The target is a DUF2171 domain-containing protein from Cyanobacteriota, and the sequence used here may be a single domain of it.

Target sequence: MDISEIRADLAVYAEGPGGLDGASDVHLGTVEAVEAGNYIKIKKFDSPDGKPHWFPISWVRAVDESAVFLNKTADQALAELSNEAPTGA

The site spans several strands, their neighboring loops and a helix. The target's strands supply Y13, V26 and H27, one loop runs through F45, P48 and D49, and the helix carries L78. D64 and E65 add an acidic patch.

The binder is a 93-residue minibinder, and the first working design is: MINPADVKIVETIFTLTLEDPDGEKVELEVTGDFAMPLDPEYPGSPAEMREAIARSAAAFAKVVARRYAREKGDGTRYIPPPDLENMEIRVLN

Structure prediction before any mutation:
Amino acid sequence: MDISEIRADLAVYAEGPGGLDGASDVHLGTVEAVEAGNYIKIKKFDSPDGKPHWFPISWVRAVDESAVFLNKTADQALAELSNEAPTGA
Amino acid sequence: MINPADVKIVETIFTLTLEDPDGEKVELEVTGDFAMPLDPEYPGSPAEMREAIARSAAAFAKVVARRYAREKGDGTRYIPPPDLENMEIRVLN
């Protein structure tokens, strides 16, 4: 997986109960930016609570031309998404 | 952290249009789960709610459509709608 493939406007999907199937995964938002090469910012518009959030690039399991697929379930992501920009971002 | 009490999972059905290499339209019905604010006033009006769902569906549609096209491997390609307002979307819950 090449970090340079992660860019603005990619959809962000948590793992669904049956894995990455597209139709069963849970949409969490859209990439706004990759910050400092270490964190990904989710746009507020289509985020789970209407606010911007951040997650570390280590959550990324796979990157497609249209999406980032996480190694977290929706419940895990809700619990662990950052509410603040990381230091150094 | 996001408080799960502030979030709902919206299940939708929407239609994607692709074009096969012969120029014929291919339509897919897709269900999608979207984590969205539970706040009954978000995104405000019925029109704003439809737009919010359409923006989320458009992002998801790219993923599903590109996966479908990649699996076909024959040059089939996604035809995005000209406007998000014209996207056919049904909310199931």

Every structure and binding outcome below is computed, and none has been measured.

What happens with F to Q at position 34, on the binder's second strand, plus F to H at position 60, on its first helix?

Prediction: The modelled interface improves greatly, and this becomes the working design. F60 lay against the target's Y13 and hydrogen-bonded to it through the backbone, while H60 keeps the packing and bonds through its side chain. F34 rested on the target's H27, whereas Q34 only grazes V26 and H27. A polar ring plausibly suits a tyrosine partner, but neither mutation can take the credit alone.

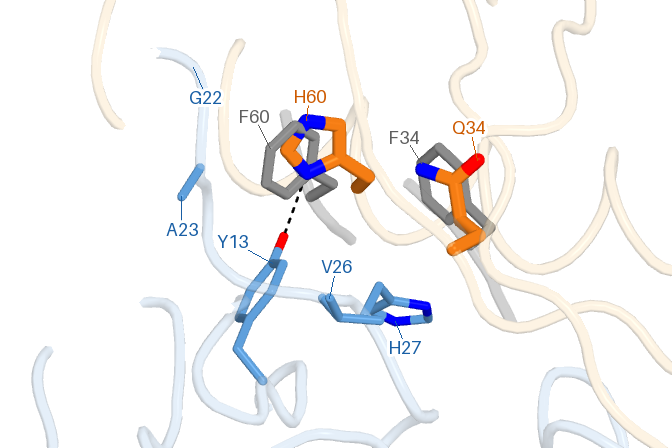
F to Q at position 34 and F to H at position 60 near target Y13, V26 and H27, with old side chains gray, new ones orange and target residues blue. Each close-up shows one of several predicted models, with close polar atoms joined by dashes; the discussion ignores those that don't recur across predictions.

What about P to V at position 37, in the binder loop after the second strand?

Prediction: This mutation is predicted to strengthen binding and is carried forward. Proline already sat against the target's P48. Valine keeps that contact, reaches D49 and forms a backbone hydrogen bond with P48, probably because it has the amide hydrogen that proline lacks. The design comes out ahead even though the binder's M1 and I2 give up some contacts.

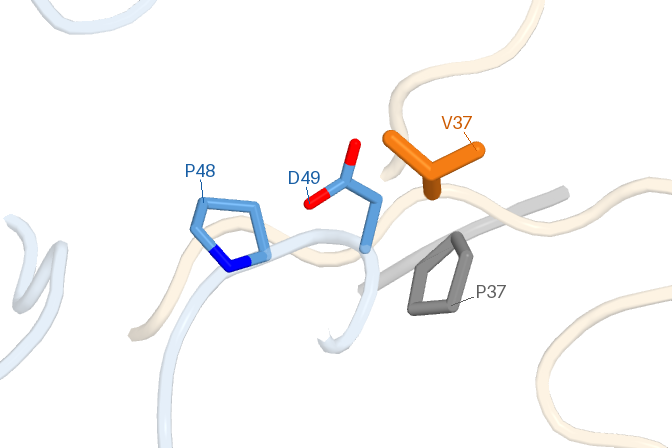
P to V at position 37, beside target P48 and D49.

How does the binder fare with Y to R at position 42, in a loop, and H to N at position 60?

Prediction: The pair is expected to hurt badly and is dropped. Y42 lay against the target's D49 and G50, but arginine finds no lasting partner, despite the acidic loop. N60 still hydrogen-bonds to the target's Y13 but no longer packs against it. Losing either ring could be responsible.

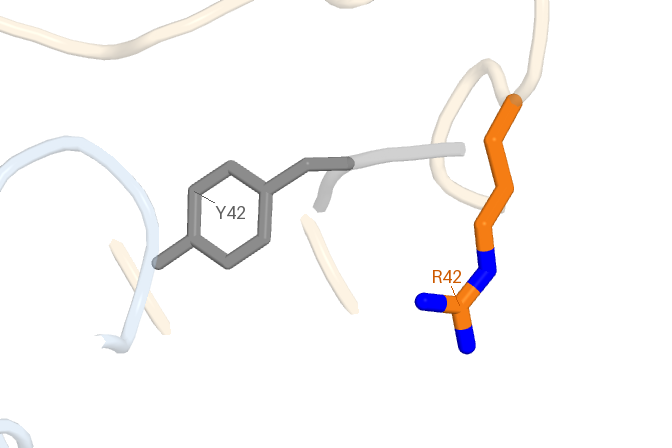
Y to R at position 42, with the old binder overlaid on the new pose and no target residue near enough to draw.

What does V to Y at position 37 do?

Prediction: It comes out behind in the prediction, so valine stays. Tyrosine preserves the backbone bond to the target's P48 and the contact with D49, but loses the packing on P48. A compact, branched side chain seems to fit that proline ring better.

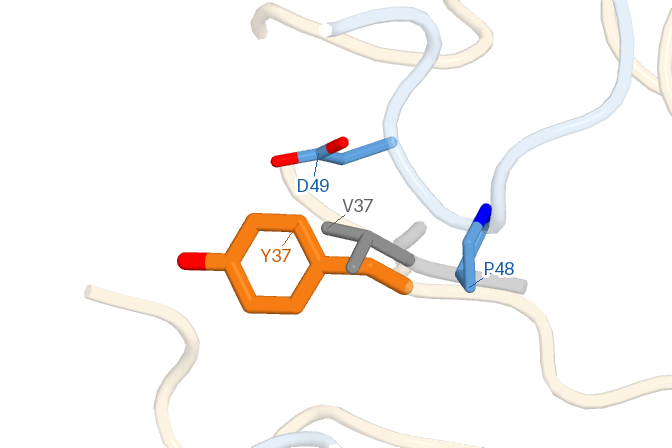
V to Y at position 37, beside target P48 and D49.

And A to M at position 35, on the second strand?

Prediction: The modelled interface deteriorates, and alanine is retained. Methionine reaches the target's V26, L28, A74 and L78, but the backbone hydrogen bond that A35 made with H27 disappears. Accommodating the longer side chain may disturb the strand pairing, at a cost that the added hydrophobic contact does not repay.

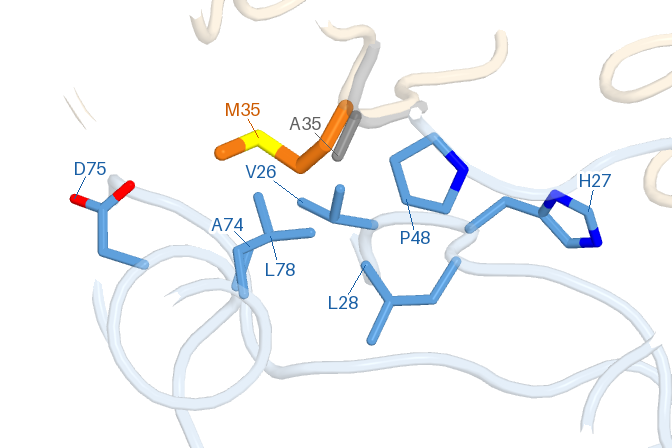
A to M at position 35, among target V26, H27, L28, A74 and L78.

What follows from R to W at position 90, on the third strand?

Prediction: The mutation is predicted to be deleterious and is left out. Neither side chain makes steady contact with the target, and the binder's I2 even gains packing on target P48. The contacts do not explain this result.

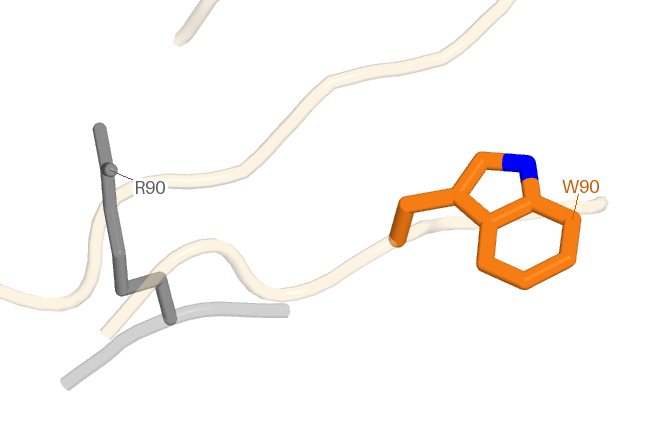
R to W at position 90, with the old binder overlaid on the new pose and no target residue in drawing range.

How about R to A at position 67, on the first helix?

Prediction: The effect is predicted to be neutral, and the working design stands. R67 formed a salt bridge with the target's D64, while alanine makes no stable contact. That bridge apparently contributes little, as is common when water competes for charged groups.

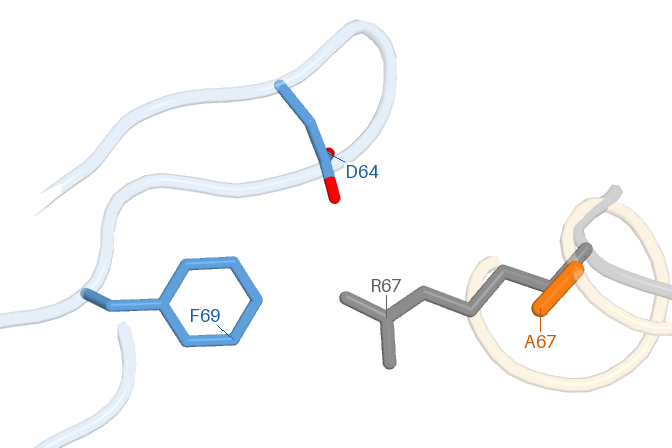
R to A at position 67, near target D64 and F69.

What comes of combining Q to P at position 34 with H to K at position 60?

Prediction: This design falls far behind in the prediction and is discarded. Q34 brushed the target's V26 and H27, and H60 engaged Y13, but the new binder cannot be placed reliably enough to read its contacts. Proline can disrupt a strand and lysine has no ring to pack with, so either might contribute.

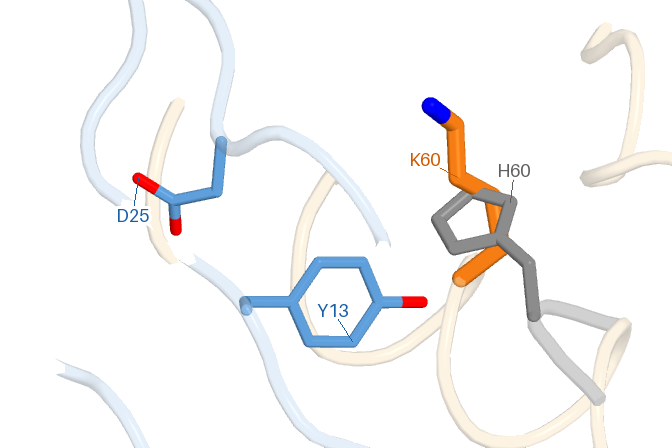
H to K at position 60, with target Y13 and D25.

What about Q to M at position 34 by itself?

Prediction: Predicted binding is about the same, so glutamine remains. Both side chains only skim the target's V26 and H27, which suggests that glutamine's polar tip is not essential here.

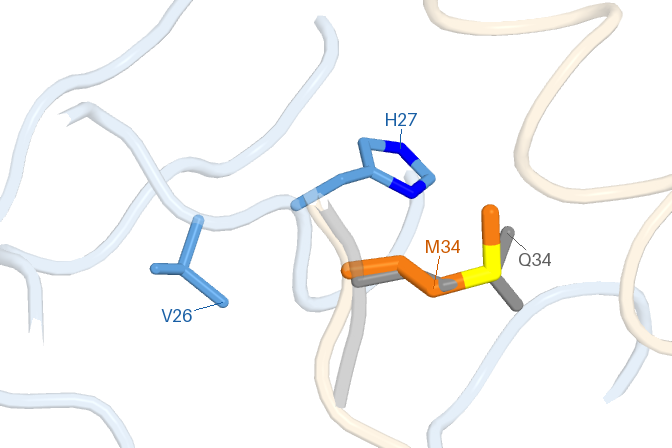
Q to M at position 34, beside target V26 and H27.

What happens with R to E at position 70, on the first helix?

Prediction: The charge reversal comes out level in the prediction and is not adopted. R70 packed against the target's E65 and formed a salt bridge with it, whereas E70 puts like charges close together. The binder's R66 now contacts E65 and hydrogen-bonds to its backbone, which may compensate.

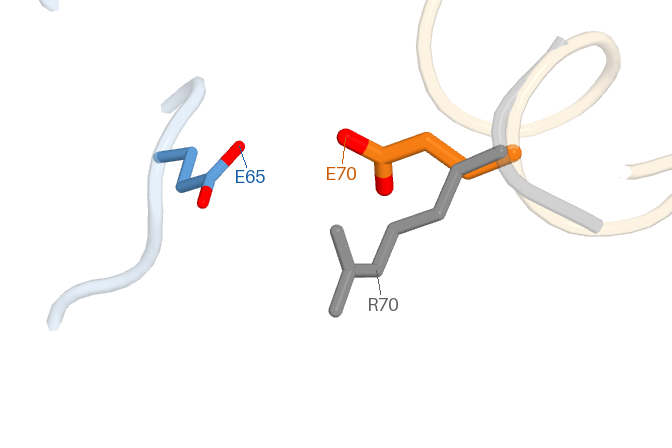
R to E at position 70, next to target E65.

How do V to L at position 7, in the opening loop, and E to D at position 11, on the first strand, fare together?

Prediction: They are predicted to weaken binding sharply, and neither is kept. Leucine touches the target's L78 just as valine did, and position 11 has no steady target contact either way. The binder's pose shifts, but the contacts do not reveal which mutation is responsible.

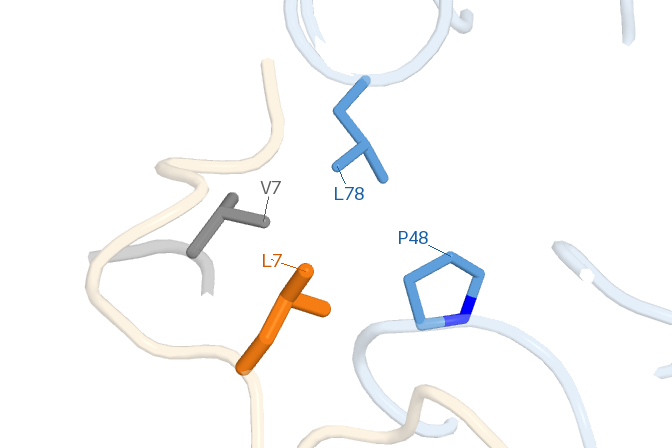
V to L at position 7, near target P48 and L78.

What does R to D at position 66, on the first helix, change?

Prediction: It is expected to make little difference, and arginine stays. Either residue has only glancing contact with the target's S66, so there is probably little to lose.

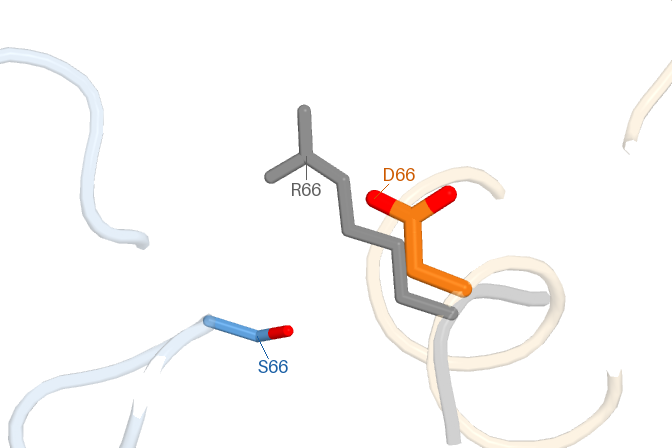
R to D at position 66, beside target S66.

What if Y to R at position 42 comes with A to L at position 59, on the first helix?

Prediction: The modelled interface deteriorates severely, leaving the working design unchanged. R42 again loses the tyrosine's contacts with target D49 and G50, and the binder's R55 stops packing on target D46. Like alanine, L59 only brushes the target's H27, T30 and D46, though it also grazes Y13. The repeated setback points toward Y42 as important, but that position is never mutated alone.

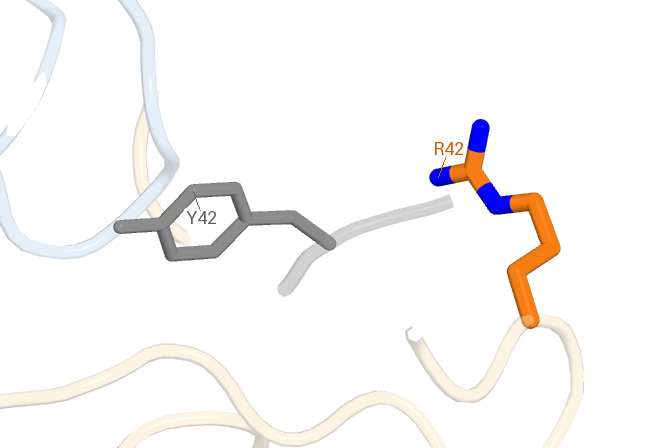
Y to R at position 42, with the old binder superimposed on the new pose and no target residue close enough to show.

What about D to L at position 33, on the second strand, with H to Y at position 60?

Prediction: The combination is expected to hurt and is set aside. L33 keeps the packing on target V26 and the backbone bond to H27, but loses aspartate's hydrogen bond to S24. Y60 gains packing and a hydrogen bond with target D25 and still lies against Y13, though it bonds to Y13 through the backbone, as F60 did. Other contacts come and go across the interface, so the lost side-chain bonds are only one possible cause.

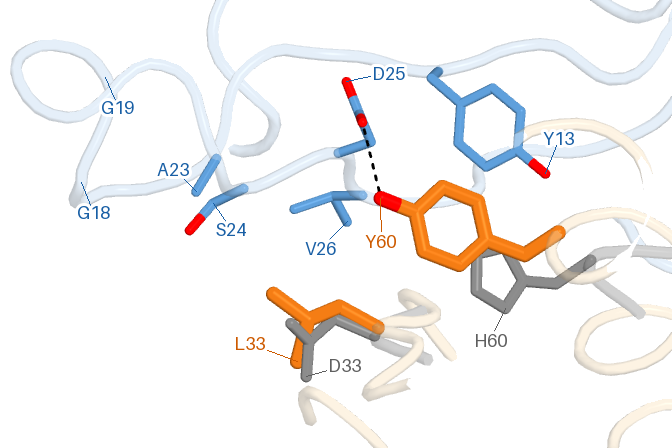
D to L at position 33 and H to Y at position 60, near target Y13, S24, D25 and V26.

What is the effect of M to G at position 1, the binder's N terminus?

Prediction: The mutation is predicted to be beneficial and joins the working design. M1 had only a faint contact with the target's N83, whereas the G1 backbone hydrogen-bonds to L81 and N83. The binder's I2 regains its packing on target P48 and its backbone bond with L78, and binder A35 now touches L78 too. M1 made the same terminal bonds in the starting design, so glycine is not required for them, but its flexibility may help them form in this setting.

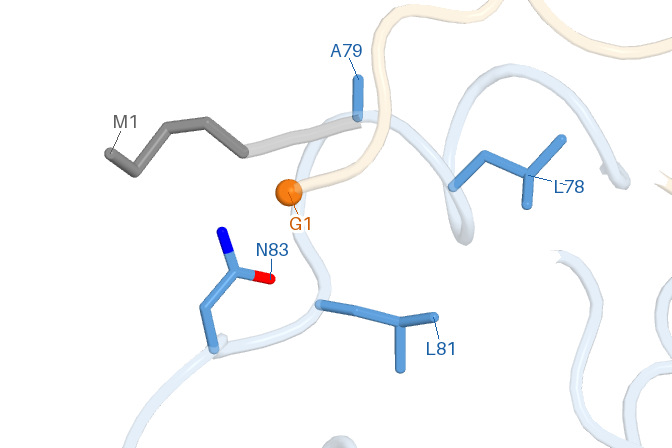
M to G at position 1, near target L78, A79, L81 and N83.

How does R to K at position 70 compare?

Prediction: The modelled interface holds about steady, and arginine is kept. Lysine reproduces both the packing and the salt bridge with the target's E65, as one might expect of another long, positive side chain.

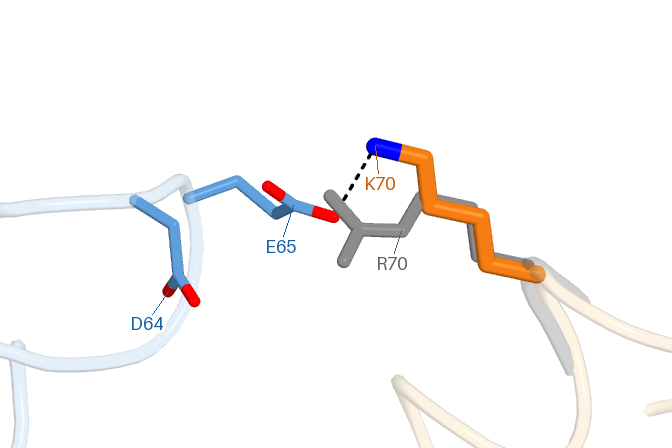
R to K at position 70, beside target D64 and E65.

The best design overall carries M to G at position 1, F to Q at position 34, P to V at position 37 and F to H at position 60. It comes out far ahead of the start in the prediction, with a confidently modelled interface.

Its sequence is: GINPADVKIVETIFTLTLEDPDGEKVELEVTGDQAMVLDPEYPGSPAEMREAIARSAAAHAKVVARRYAREKGDGTRYIPPPDLENMEIRVLN

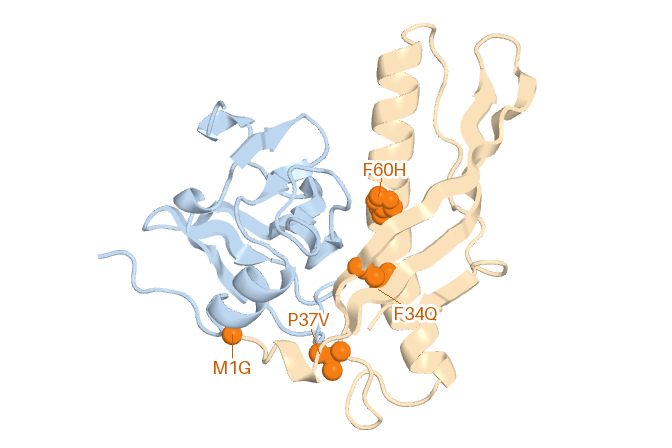
The whole final complex, with the target pale blue, the binder pale orange and side chains that differ from the start as orange spheres.

Against this target, the predictions favor backbone hydrogen bonds supported by compact side chains. Binder D33 and A35 pair with the target's H27, V37 bonds to and packs against target P48, and a flexible G1 with a hydrophobic I2 holds the stretch from target L78 to N83. They also appear to favor rings at binder positions 60 and 42, with histidine against target Y13 and tyrosine against D49 and G50, although that evidence comes from paired mutations.

Binder position 34 accepts glutamine or methionine, and the positive charges at 66, 67 and 70 each seem dispensable when changed singly. The predictions disfavor methionine at 35, proline or tyrosine at 37 and, for unclear reasons, tryptophan at 90. They also count against the combinations that replace Y42 or H60, including the one with proline at 34, and against leucine at 7 together with aspartate at 11.